The target is the bacterial transcription factor FapR.

Target sequence: MSGKIVKKTERHRLLLEAIQKNPFITDEELAEILQVSIPTIRLDRLELSIPEVRKRTREMASHFFGVSQSLGAQEIVGEIIEIEPGKRGLSLLETDQSMCLQKCNIIRGHIIFAQANSLANAIVDVQVALTGKTEFTFLRTVRAGEKLIAKAQVLEKKGHRFFIEVVVRSKEEIVAKGIFVIHGMTLEMANYLKLLKDEE

Starting binder: SEEQKKAKENVEKNRDQFEKYFTKKQLKKFNKYVGTKTPDELVAAAAEILYAEADDDFQRYFIAQIIKFLRFLLFQ

Co-folded model of the target and the binder:
């Protein structure tokens, strides 16, 4: 109804509904819809602990683009540079002497494999990723101090299976590559199968 | 039948889960049975559809886990 002022509690409810429906809505737009001043909207957001639109947009983008759905940061070998879940990812591993064979300046092969495998699992857009099969080839040795860029790409998804290519480079040279067949499992399925850890 | 109707309701209630584990082609095949089959018959159909394209041992193991979970969903 034109000109009718709503109670603060009802205004807060409408504000929450509007933000839920359009997370990108600005304070200006909210003020127009709710027929109040922009400062009133800002006070309402403060009282409701709702961040400004720029922060909401960043948090949404971080949630759906650039964050692994399947692995936490400590489970990844190397550092994630970029992730597009269900499609591709990029990681950096800075090698050092602690990763070498005891007798020579050569990075242990399982370190390079772990970078590739963890990245392949990290790009799956399901909450639990299991490596089922892999064919991985080492093309040359890697010395301590080399920086390894792994690039993973989903070649095909067949239901619960992801076929992922990973290529590992030092500068312009490929040092290892492989195909990973990763199986995706939802938290609901994992819970039913009693695979989730108990909360302490 | 009441079993058939209940099974259809459980598929629809859990559509997101069924879509995660079937390809588009497999889901189309499976959906032909929804509404006309009992929960046990749907489990059998799901198994037939999923195993038909299985090509390694880990995949067969994983399919077995999927079928256990889908059975749970269909008998809710």
């Amino acid at each position: 109804m034109s000109g009718k002022i709503v109670k603060k509690t009802e205004r807060h409810r409408l504000l929450l509904e509007a933000i839920q429906k359009n997370p990108f809505i600005t304070d200006e737009e909210l003020a127009e819809i709710l027929q109040v001043s922009i400062p009133t909207i800002r006070l309402d957001r403060l009282e409701l602990s709702i961040p400004e639109v720029r922060k909401r947009t960043r948090e949404m983008a971080s949630h759906f683009f650039g964050v692994s759905q399947s692995l936490g940061a400590q489970e990844i070998v190397g550092e994630i540079i970029e992730i597009e879940p269900g499609k591709r990812g990029l990681s950096l591993l800075e090698t050092d002497q602690s990763m070498c064979l005891q007798k020579c300046n050569i990075i242990r092969g399982h370190i390079i494999f772990a970078q590739a495998n963890s990245l392949a699992n990290a790009i799956v857009d399901v909450q639990v990723a299991l490596t089922g099969k892999t064919e991985f080839t080492f093309l040359r040795t890697v010395r301590a101090g080399e920086k390894l860029i792994a690039k993973a790409q989903v070649l095909e998804k067949k239901g619960h299976r992801f076929f992922i290519e990973v290529v590992v480079r030092s500068k312009e040279e490929i040092v290892a590559k492989g195909i990973f067949v990763i199986h995706g499992m939802t938290l609901e399925m994992a819970n039913y199968l009693k695979l989730l850890k108990d909360e302490e | 039948s009441e079993e058939q109707k209940k099974a259809k309701e459980n598929v629809e209630k859990n559509r997101d889960q069924f879509e995660k584990y079937f390809t588009k082609k497999q889901l189309k095949k499976f959906n032909k049975y929804v509404g006309t089959k009992t929960p046990d018959e749907l489990v059998a159909a799901a198994a037939e559809i999923l195993y038909a394209e299985a090509d390694d041992d880990f995949q067969r193991y994983f399919i077995a886990q999927i079928i256990k979970f889908l059975r749970f969903l269909l008998f809710q």

All structures and changes in binding described here are computed predictions rather than measurements.

## Variant 1

The binder's Glu12, in helix 1, has no steady contact with the target. What does p.Glu12Asp do?

Result: Predicted binding is essentially unchanged, and the starting design remains the running best. Asp12 makes no steady contact either, so shortening this acidic side chain probably matters little.

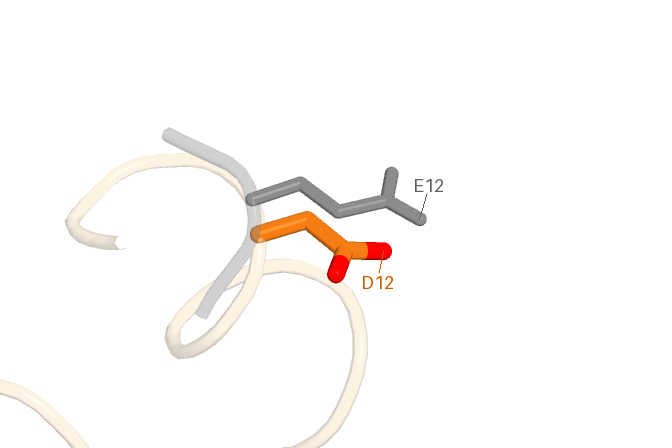
The p.Glu12Asp swap, with the old side chain gray and the new one orange; target residues, blue in these close-ups, are too distant to appear. Here and below, any dashes link polar atoms that lie close in one sampled model; only those that persist from model to model count as bonds in the text.

## Variant 2

In binder helix 4, Phe62 rests against the target's Leu130, His160, His183 and Met185. How does p.Phe62Lys fare?

Result: It ranks far worse and is dropped. No reliable bound arrangement emerges, so its contacts are unknown. A flexible, charged chain is probably a poor substitute for a nonpolar ring among these residues.

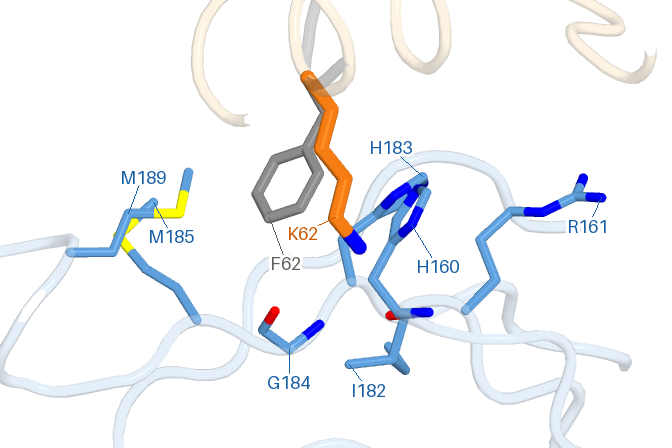
The p.Phe62Lys variant laid onto the earlier pose, near target His160, His183 and Met185.

## Variant 3

Arg15, in binder helix 1, has no lasting hold on the target. What follows from p.Arg15Tyr?

Result: The variant ranks about level and is not kept. Tyr15 lies against the target's Leu46 and hydrogen-bonds to its backbone. This is outside the site the binder otherwise uses and may reflect a different modelled pose, with no evident benefit.

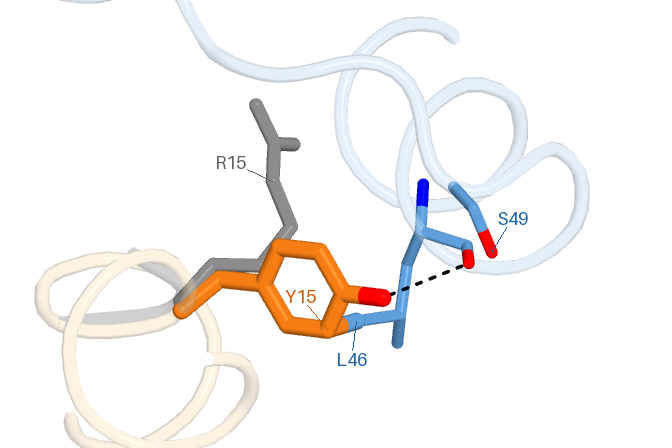
The p.Arg15Tyr swap near target Leu46 and Ser49, with the old binder laid onto the new pose.

## Variant 4

Ile63, in binder helix 4, only grazes the target's His160. What happens with p.Ile63Leu?

Result: Predicted binding stays about the same, so Ile63 remains. Leu63 sits more fully against His160, and binder Phe62 now reaches target Gly184, but these adjustments seem too minor to matter.

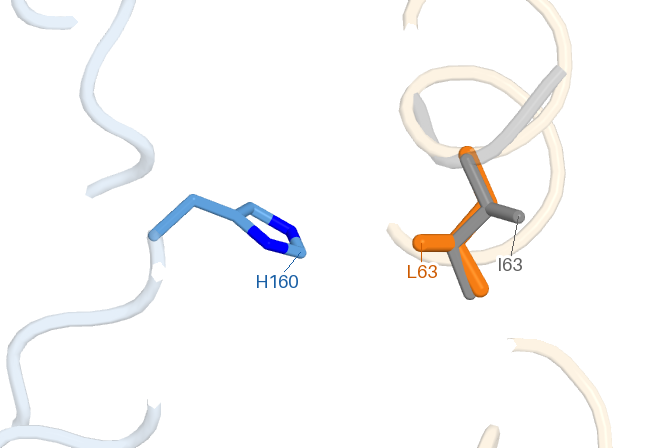
The p.Ile63Leu swap beside target His160.

## Variant 5

The binder's Phe72, late in helix 4, leans on the target's Tyr192. How does p.Phe72Lys compare?

Result: No real change in affinity is expected, and the running best stands. Lys72 also touches Tyr192. At this edge of the interface, lysine's hydrocarbon stretch may serve as well as a ring.

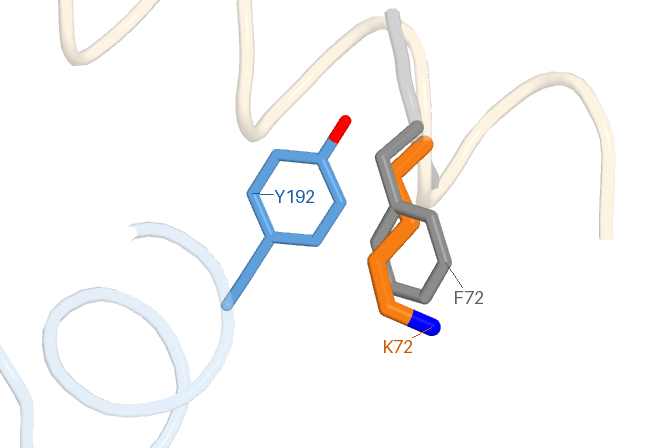
The p.Phe72Lys swap beside target Tyr192.

## Variant 6

Gln59, in binder helix 4, lies against the target's Arg161 and His183 and hydrogen-bonds to Arg161. What is the effect of p.Gln59His?

Result: Predicted binding is improved, and this variant becomes the running best. His59 touches the same residues, though without the hydrogen bond in this model. Its flat ring may fit better against the planar groups of arginine and histidine, but the contacts alone do not explain the gain.

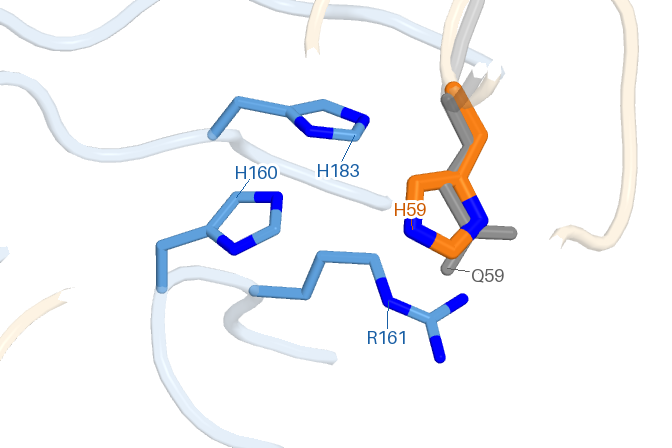
The p.Gln59His swap with target His160, Arg161 and His183.

## Variant 7

Phe58, in binder helix 4, covers the target's Leu130, Gly132 and His183. With His59 in place, how does p.Phe58Thr rank?

Result: It ranks worse and is set aside. Thr58 reaches only Gly132. Binder Tyr21 also loses its packing against target Met185 and Thr186, and binder Phe62 leaves target His160. Threonine probably lacks the broad nonpolar surface needed to span these target strands.

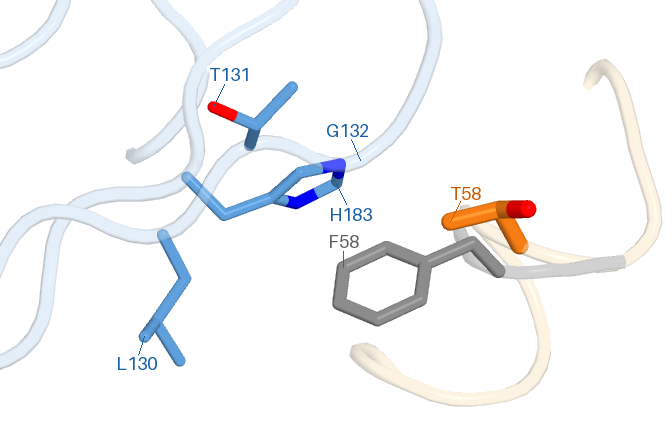
The p.Phe58Thr swap near target Leu130, Gly132 and His183.

## Variant 8

Asp55, in a binder loop, forms a salt bridge with the target's Arg161. What does p.Asp55Glu bring?

Result: The ranking hardly moves, and Asp55 stays. The longer Glu55 pairs with target Lys158 as well as Arg161, while binder Phe62 picks up target Met189. The extra salt bridge may add little because water competes for exposed charges.

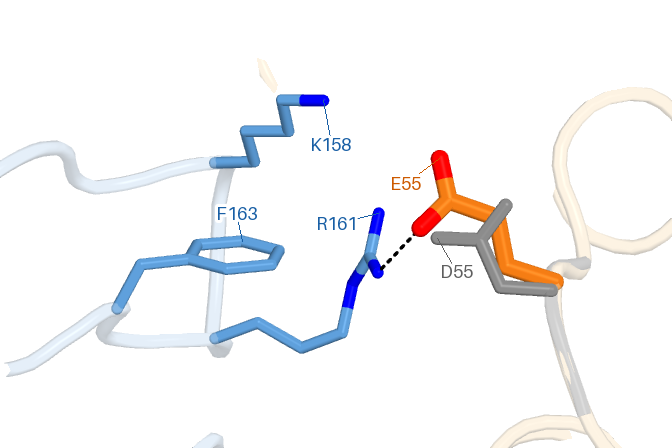
The p.Asp55Glu swap with target Lys158, Arg161 and Phe163.

## Variant 9

The binder's Phe62 nestles among target Leu130, His160, His183 and Met185. How does another ring perform there, in p.Phe62His?

Result: The swap is expected to reduce affinity greatly and is not kept. His62 loses Leu130, retains the other neighbours and hydrogen-bonds to the backbone of target Gly184. Hydrogen bonds to target His160 rearrange, with binder Tyr21 and His59 gaining them and binder Lys20 losing its own. Taken with the lysine variant, this suggests a need for nonpolar bulk that polar bonds cannot replace.

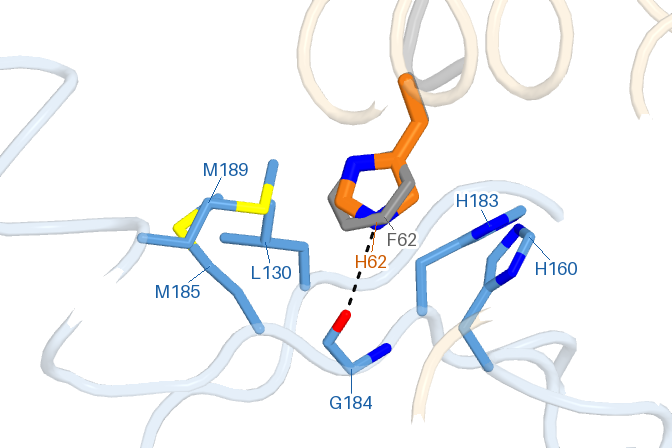
The p.Phe62His swap among target Leu130, His160, His183, Gly184 and Met185.

## Variant 10

What if the binder's Phe58, which lies over target Leu130, Gly132 and His183, is changed by p.Phe58Gln?

Result: Predicted binding is reduced, so Phe58 stays. Gln58 keeps Gly132 and His183 and hydrogen-bonds to the latter, and binder Asp56 gains a salt bridge with target Lys133. However, both Gln58 and binder Phe62 are off Leu130, and binder His59 leaves His183. The lost packing apparently outweighs the new polar contacts.

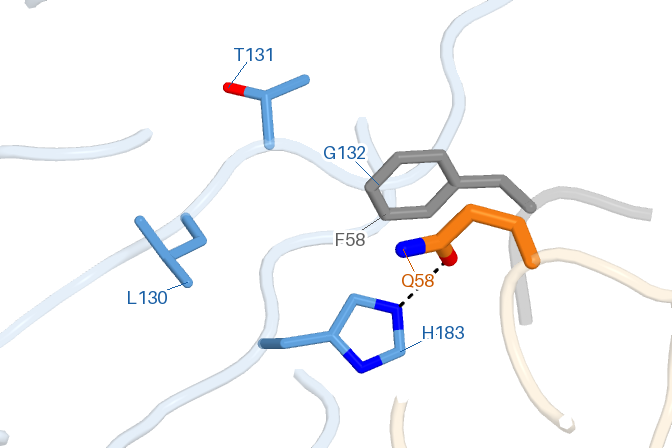
The p.Phe58Gln swap near target Leu130, Gly132 and His183.

## Variant 11

Phe69, in binder helix 4, meets Glu188, Met189 and Tyr192 on a target helix. What comes of p.Phe69Leu?

Result: This variant ranks worse than the running best and is dropped. Leu69 holds Met189 and Tyr192 but misses Glu188. Binder Gln65 gains target Leu193, while helix 1 of the binder loses contacts with target His160, Met185 and Thr186. Nonpolar character alone seems insufficient, and the ring's breadth may help seat the binder.

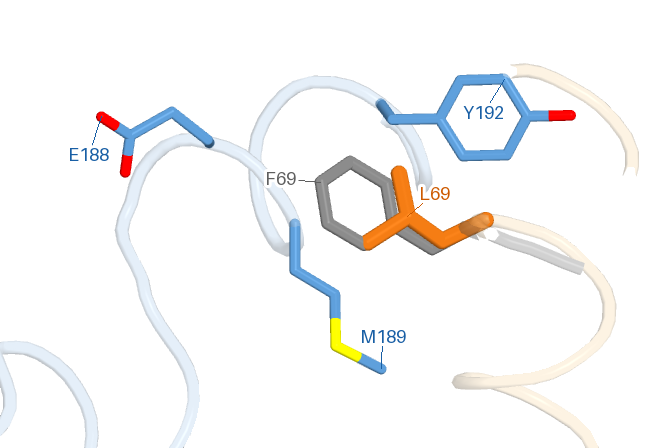
The p.Phe69Leu swap against target Glu188, Met189 and Tyr192.

## Variant 12

Ile66, within binder helix 4, touches the target's His160 and Met189. What does p.Ile66Pro do?

Result: Predicted binding is sharply reduced, and the swap is discarded. Pro66 keeps only Met189, and binder Tyr21 loses packing against target Met185 and Thr186, although binder Gln65 gains target Leu193. Proline cannot donate a backbone hydrogen bond, so it probably distorts the helix as well as offering less surface.

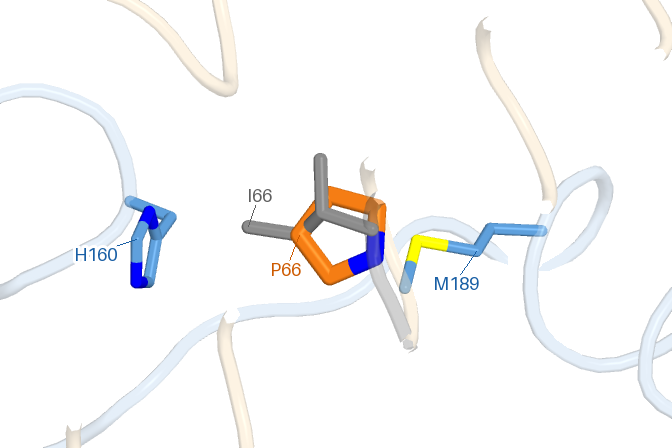
The p.Ile66Pro swap beside target His160 and Met189.

## Variant 13

Lys20, in binder helix 1, touches the target's Thr186, and its backbone hydrogen-bonds to that of target His160. How does p.Lys20Phe fare?

Result: It ranks far better and becomes the running best, carrying His59 with it. Phe20 keeps the backbone bond and settles against target Val126, His160, Gly184, Met185 and Thr186. The ring probably buries a partly nonpolar patch that lysine leaves largely unused.

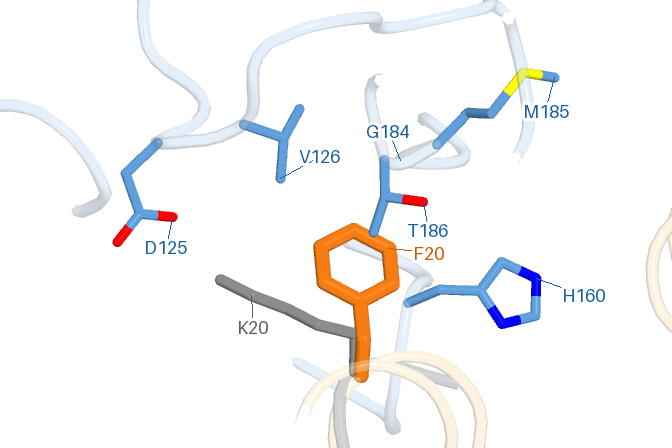
The p.Lys20Phe swap with target Val126, His160, Gly184, Met185 and Thr186.

## Variant 14

In the design with Phe20 and His59, binder Phe58 still covers target Leu130, Gly132 and His183. What happens with p.Phe58Asn?

Result: Reduced affinity is expected, and the running best holds. Asn58 hydrogen-bonds to His183 and the Gly132 backbone but does not reach Leu130. Binder Asp56 pairs with target Lys133, while binder His59 leaves His183 and binder Phe20 loses its backbone bond to target His160. Again, polar contacts seem not to repay the loss of the ring.

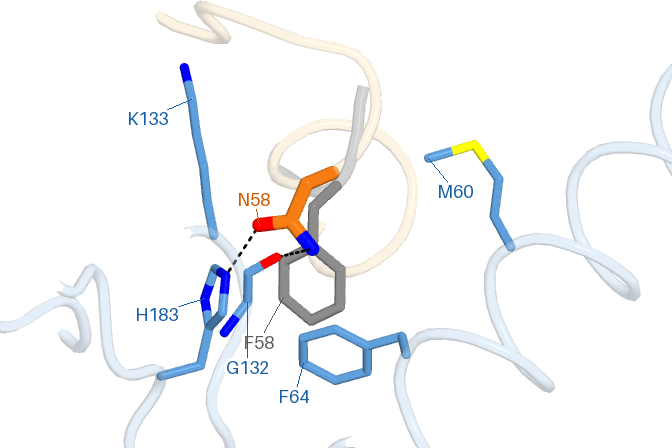
The p.Phe58Asn swap near target Gly132, Lys133 and His183, with the old binder laid onto the new pose.

## Variant 15

The binder's Phe20 touches target Val126, His160 and the stretch from Gly184 to Thr186. What is the effect of p.Phe20Pro?

Result: The variant ranks far worse, so Phe20 remains. Pro20 retains only the backbone bond to His160, and binder Gln17 lets go of Thr186. Proline is probably too small to cover the patch and may also disturb helix 1.

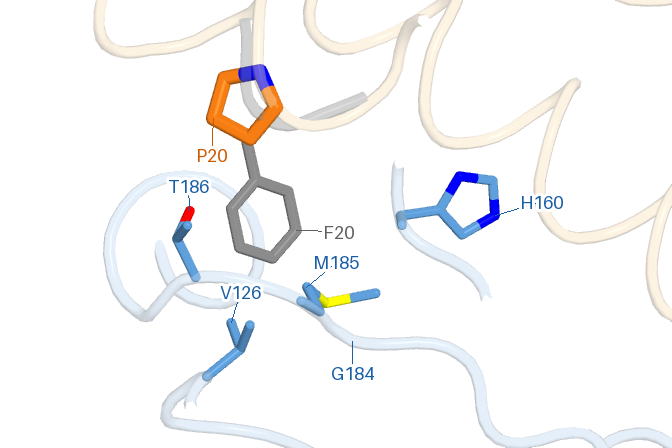
The p.Phe20Pro swap near target Val126, His160, Met185 and Thr186.

## Variant 16

How does p.Phe58Asp compare, placing a charge where the binder's ring meets target Leu130, Gly132 and His183?

Result: Predicted binding is reduced, and the swap is not kept. Asp58 touches Gly132 and hydrogen-bonds to His183, and binder Asp56 pairs with target Lys133. Yet neither Asp58 nor binder Phe62 reaches Leu130, and binder Phe20 and His59 each lose a contact. Every replacement tried at position 58 gives up Leu130, which points to nonpolar coverage as the likely requirement.

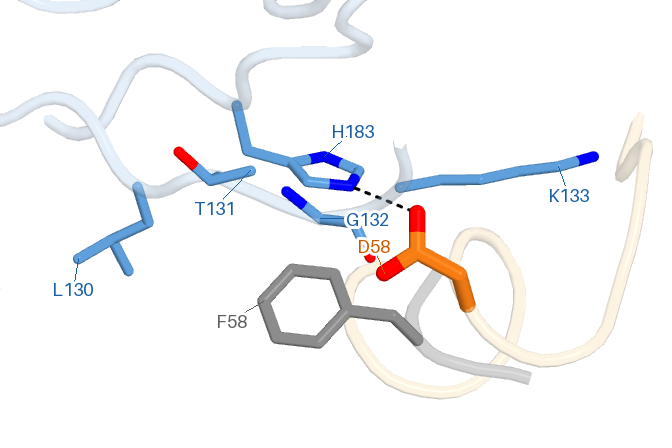
The p.Phe58Asp swap near target Leu130, Gly132, Lys133 and His183.

## What the predictions favor

The best design overall carries p.Lys20Phe + p.Gln59His. It ranks far better than the start, and its interface is modelled with confidence.

Final binder: SEEQKKAKENVEKNRDQFEFYFTKKQLKKFNKYVGTKTPDELVAAAAEILYAEADDDFHRYFIAQIIKFLRFLLFQ

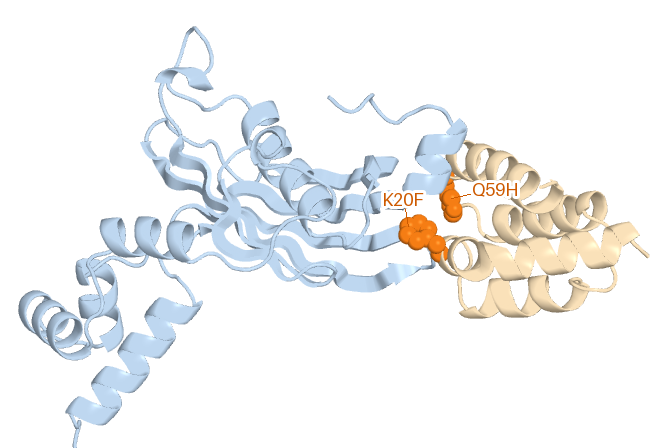
The final complex, with the target pale blue, the binder pale orange and the changed side chains as orange spheres.

The predictions favor large aromatic side chains on binder helices 1 and 4. Phe20 covers the target patch around Val126 and Met185, Phe58 and Phe62 cover Leu130 and His183, and Phe69 meets the helix bearing Met189 and Tyr192. Nonpolar Ile66 adds contact with target His160 and Met189.

Histidine is preferred to glutamine at binder position 59, and in the final model it also hydrogen-bonds to target Arg161. Binder Gln17 and Tyr21 hydrogen-bond to target Thr186, though neither is varied here. Either acidic residue suits binder position 55, facing Arg161, and positions 12, 15, 63 and 72 tolerate the swaps tried.

The predictions argue against polar or charged replacements at binder positions 58 and 62, even those that add hydrogen bonds, against shrinking Phe69 to leucine, and against proline at 20 or 66.